Engineer: The target is a bacterial cupin domain-containing protein: MLWISEAGGLTQFGAFIEVLQPGSRSSIKHWHSAEDEMVYVLEGEIVLIEGDTKTVLRPGDAATFQAGVPIGHFLENRSSKATQCLIVGTRAEVDTITYPDHDRVCHRDRSLPDDIWTNGAGEPASSPY

The starting minibinder is: QKKKKIFNPEDYGVDPDDPLQVIAFFLGLMAEAAEEGDPEEVKELLQQLIDFLEEKGLLKIVN

All structures and binding effects here, however plausible, are predictions rather than measurements.

True or false: L20->M, I23->W, L59->M and N63->Y would boost the binder's affinity.

Analyst: False; predicted affinity falls sharply. Originally, L20 and I23 in the binder's first helix cover target L42, Y40 and L86. In its tail, L59 rests on target Y40 and A62, and N63 hydrogen-bonds to target E50. The variant has no reliable placement. Bulky tryptophan may crowd the target's strands, but no mutation is isolated.

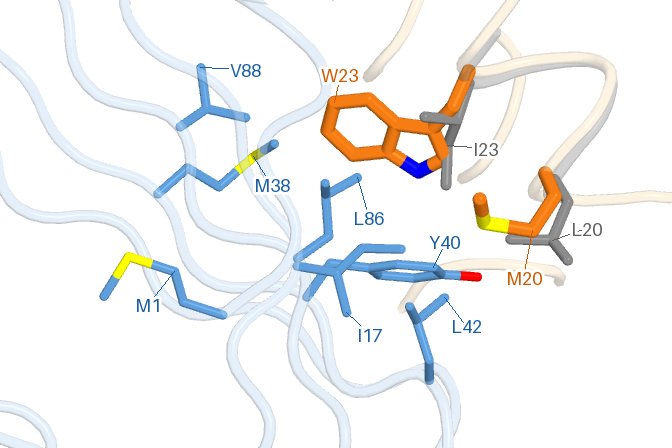
I23->W and L20->M near target Y40, L42 and L86, with old side chains gray, new ones orange and target residues blue. Dashes in these pictures mark polar contacts in a single prediction; some don't hold up in repeat predictions, and the text doesn't count them.

Engineer: Does the L46->H, I61->S variant outperform the incumbent, still our starting design?

Analyst: No, it is predicted to underperform. In the second helix, position 46 trades target V88 for D36 and T90, and polar histidine may replace leucine's hydrophobic contact poorly. Binder S61 gains hydrogen bonds to target E50 and T64, but the binder shifts and its L58 loses a bond to target Y40.

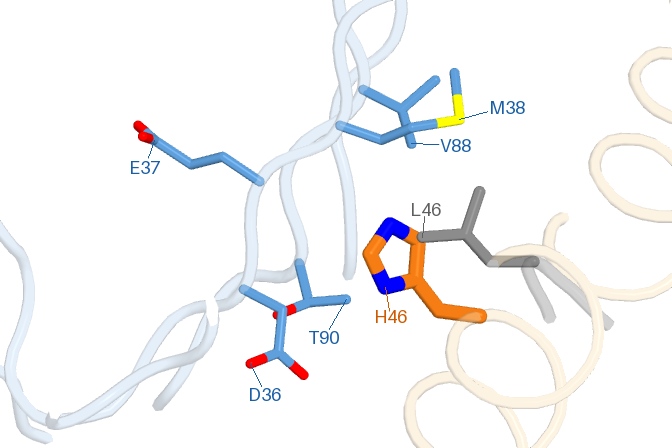
L46->H beside target D36, V88 and T90.

Engineer: So if I introduce A31->K and V62->L, does binding go down?

Analyst: Yes, modelled binding drops. Alanine sits against target F13, whereas the long, charged lysine only grazes target G8. Binder L62 keeps the backbone pairing with target A62 but loses T55. As the pose shifts, binder A34 also leaves target F13, so uncovering that ring may contribute.

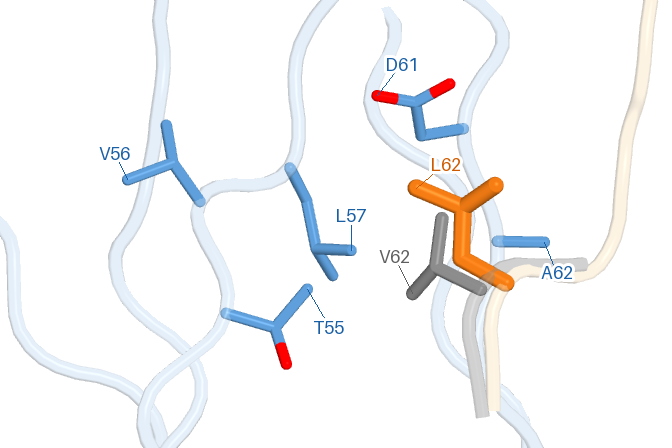
V62->L near target T55, L57, D61 and A62.

Engineer: How does the L58->V, N63->Q variant compare with the incumbent in affinity?

Analyst: It falls far short in the prediction. The incumbent's L58 backbone bonds to target Y40, and its N63 to target E50 and T64. No dependable pose emerges for the variant, so contacts cannot explain the drop.

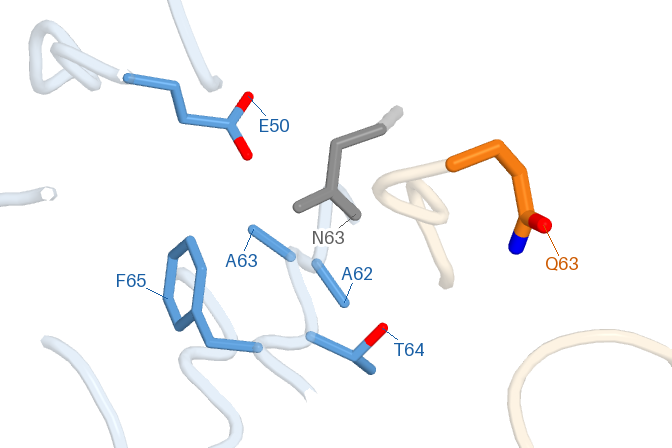
N63->Q, overlaid on the earlier pose, near target E50, A63 and T64.

Engineer: In which direction do K43->R and I61->V push binding?

Analyst: Upward, by prediction, and both carry forward. Lysine only brushes target D36 and T90. Arginine forms a salt bridge with D36, lies against T90 and hydrogen-bonds to the target's A34 backbone. Its broad, charged tip plausibly suits this site, while position 61 stays peripheral, though the round does not separate them.

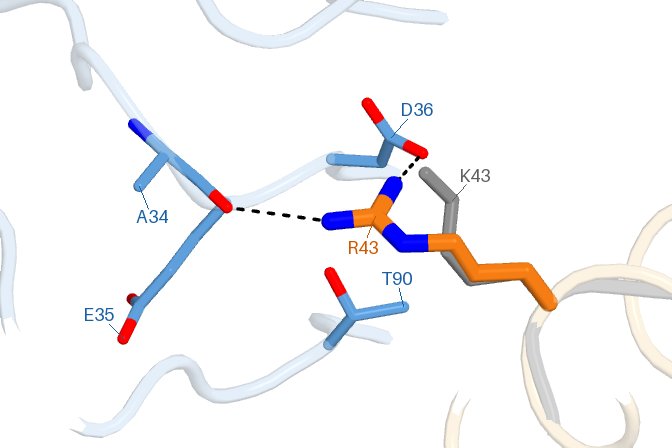
K43->R beside target A34, D36 and T90.

Engineer: If we make M30->I, R43->K, L59->M and V61->I, do we lose affinity?

Analyst: Yes, computed affinity falls. Binder I30 still meets target F13, and M59 still meets target Y40 and A62. Lysine, however, gives up arginine's salt bridge and hydrogen bond, and the binder shifts. Those losses may matter, but the mutations share responsibility.

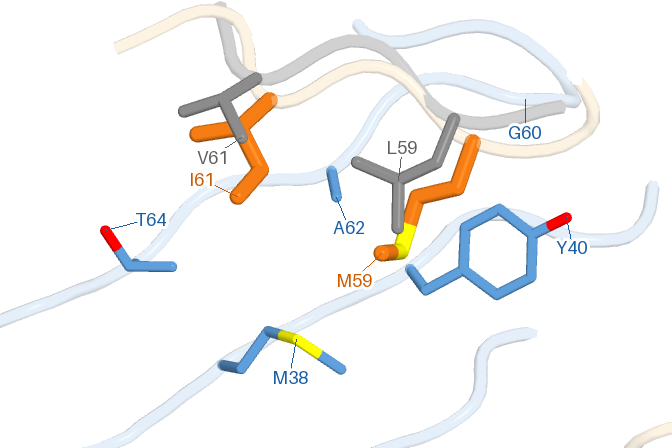
L59->M and V61->I near target Y40, A62 and T64.

Engineer: True or false: A34->S, P39->Q and L58->V would boost affinity.

Analyst: False; predicted affinity goes down. Serine adds hydrogen bonds to the target backbone at T11 and Q12, and glutamine at R91. Position 58 switches its backbone bond from target Y40 to A62. However, binder L46 and I50 slip off target V88 and M38, perhaps costing more than the polar contacts repay.

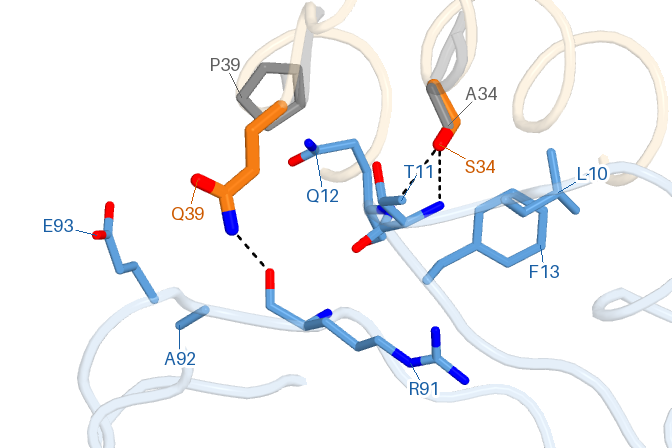
A34->S and P39->Q near target T11, Q12 and R91.

Engineer: Does the V42->S, L59->I, K60->F variant outperform the incumbent?

Analyst: No, its expected binding is far weaker, with no trustworthy pose. In the incumbent, V42 touches target F13, L59 touches target Y40, and K60 pairs backbones with target G60 and A62. Serine may weaken the hydrophobic cover, or the tail mutations may disturb that pairing.

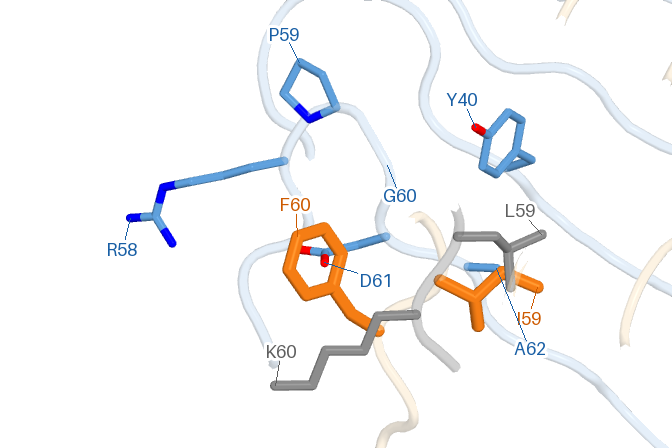
K60->F and L59->I, overlaid on the earlier pose, near target Y40, G60 and A62.

Engineer: So if I introduce M30->R, A34->E and E35->Y, does binding go down?

Analyst: Yes, it drops steeply in the model. Binder M30 and A34 both lean on target F13, while their charged replacements merely skim the area around target L10. Binder Y35 makes no lasting contact, and the shifted pose breaks R43's salt bridge. Charge probably suits this aromatic patch poorly.

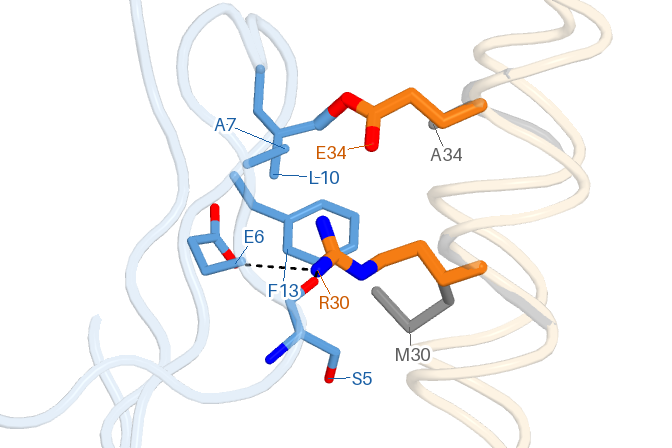
M30->R and A34->E near target A7, L10 and F13, with the old binder overlaid on the new pose.

Engineer: How does a variant with P39->Q, L46->F, V61->S and N63->Q compare with the incumbent?

Analyst: It outperforms it in predicted affinity and becomes the incumbent. Where leucine meets target V88, phenylalanine spans D36, E37, M38, V88 and T90. Binder Q39 and S61 add bonds to the target backbone at R91 and T64, while Q63 keeps the bond to target E50 and reaches F65, V69 and I71. Q39, S61 and Q63 each appear in earlier losing variants, so the broad ring is a tempting explanation, but the pose shifts and the combination may matter.

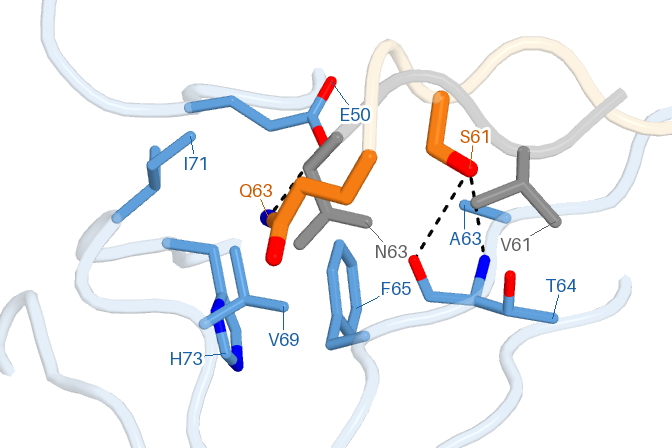
N63->Q and V61->S near target E50, T64 and F65, with the old binder overlaid on the new pose.

Engineer: In which direction do L20->M, Q39->F and I50->L push binding?

Analyst: Far downward, as modelled. Beforehand, binder L20 brushes target Y40 and L42, Q39 bonds to target R91, and I50 rests on target T64. Phenylalanine's side chain cannot hydrogen-bond like glutamine's, but without a credible pose the cause stays open.

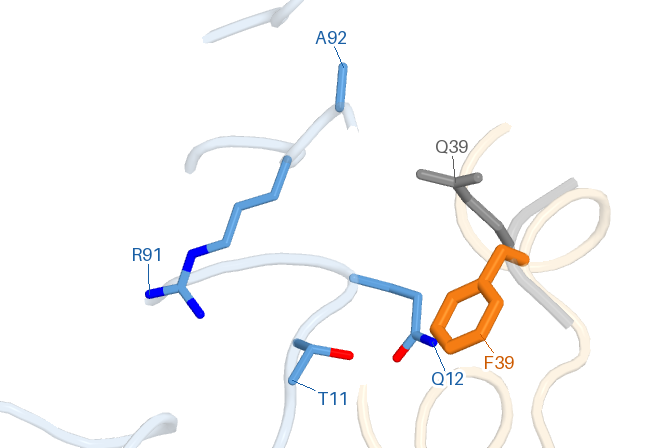
Q39->F, overlaid on the earlier pose, near target Q12 and R91.

Engineer: If we make A24->L, A31->E and E54->R, do we lose affinity?

Analyst: No, we gain predicted affinity, and all three are kept. Position 24 has no stable target contact either way, 31 still only grazes target F13, and R54 just reaches target T64. Elsewhere, binder L20, I50 and L59 gain contact with target Y40, M38 and A63, respectively. The mutated residues' own contacts do not explain the gain, which may be indirect.

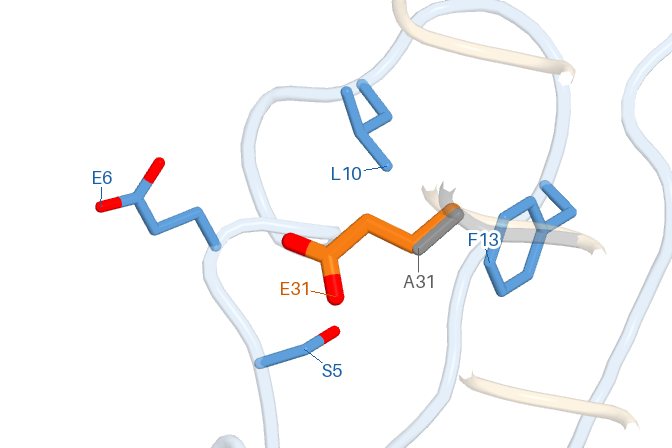
A31->E near target L10 and F13.

Engineer: True or false: A34->S and L58->V would boost affinity.

Analyst: False; computed affinity stays about level, so the incumbent stands. Serine keeps alanine's contacts with target Q12 and F13 and bonds to Q12's backbone. Valine preserves the pairing with target A62 and adds contact with D61. Binder L53 loses target M38, possibly offsetting these additions.

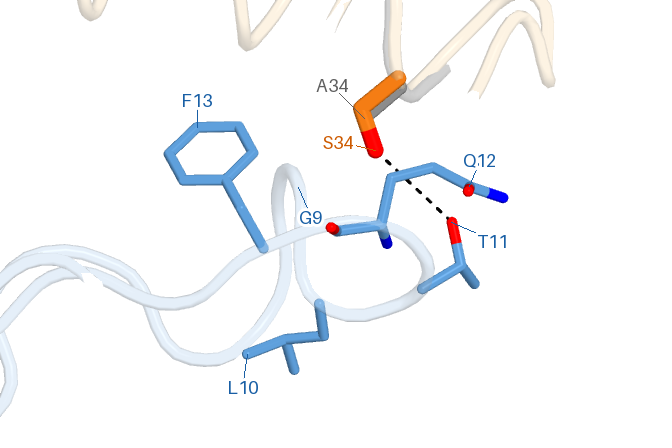
A34->S beside target Q12 and F13.

Engineer: Does the A34->S, I50->V, L59->V variant outperform the incumbent?

Analyst: No, they are predicted to perform alike, and nothing carries forward. Serine again bonds to target Q12. Both shorter valines retain target T64, but position 50 loses target M38, and 59 loses target A62 and A63. A new hydrogen bond from binder R54 to target T64 may compensate.

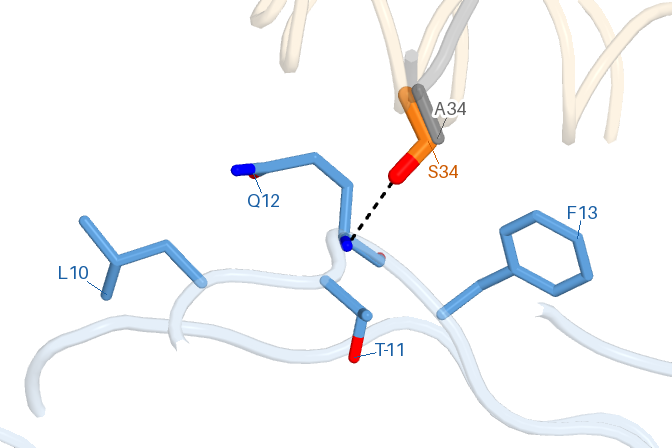
A34->S near target T11, Q12 and F13.

Engineer: So if I introduce Q21->A, R43->K and Q63->N, does binding go down?

Analyst: No, modelled binding holds roughly steady, and the incumbent stays. Position 21 remains off the interface. Lysine loses arginine's contacts, including the salt bridge to target D36, while asparagine trades target F65, V69 and Q66 for I71 and hydrogen bonds to E50. Either these effects cancel, or the salt bridge matters less than it appears to.

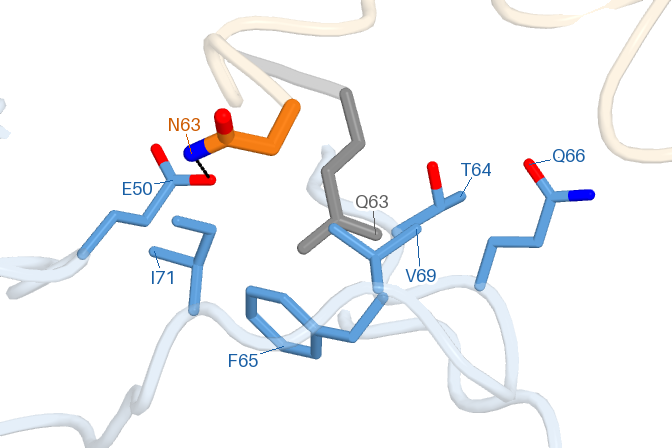
Q63->N among target E50, F65, Q66, V69 and I71.

Engineer: How does the N8->D, L59->V variant compare with the incumbent?

Analyst: It matches it closely in expected affinity and is not adopted. Neither residue at position 8 engages the target steadily. Valine again gives up target A62 and A63, while binder R54 bonds to target T64, suggesting that this pose tolerates a smaller side chain at 59.

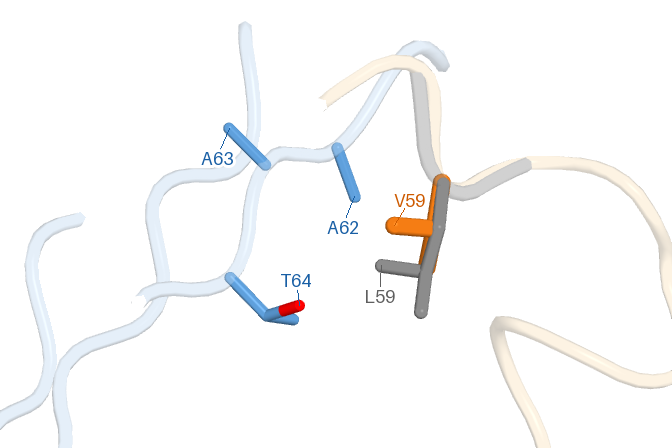
L59->V beside target A62, A63 and T64.

Engineer: Which design is best overall?

Analyst: The round twelve design, predicted to bind far better than the start. It carries A24->L, A31->E, P39->Q, K43->R, L46->F, E54->R, I61->S and N63->Q: QKKKKIFNPEDYGVDPDDPLQVILFFLGLMEEAAEEGDQEEVRELFQQLIDFLREKGLLKSVQ

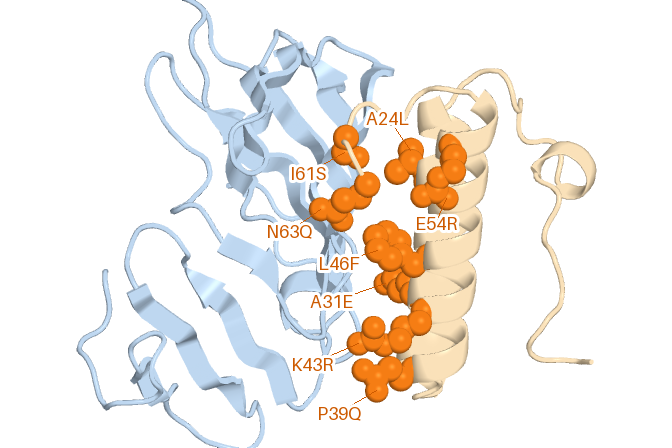
The final complex, with the target pale blue, the binder pale orange and side chains that differ from the start as orange spheres.

Engineer: What does this target want from a binder?

Analyst: The predictions favor hydrophobic cover over the target's strands, though mutations come in groups, so individual preferences are inferred. Binder P19, L20 and I23 cover target Y40, L27 meets target A15 and V88, and L49, I50 and L53 gather around target M38 beside an aromatic residue at 46. Target F13 suits nonpolar side chains at binder 30 and 42, and a small one at 34.

At the edges, they favor glutamine at 39 and arginine at 43, near target R91 and D36, although one lysine variant holds level. The tail pairs its backbone with target A62, with serine at 61 bonding to target T64 and an amide side chain at 63.

They argue against charging 30 and 34 together, and against trading hydrophobic contact for extra hydrogen bonds. Bulky aromatics at 23, 39, 60 or 63, methionine at 20 and serine at 42 also warrant caution, as each appears only in variants predicted to bind far worse.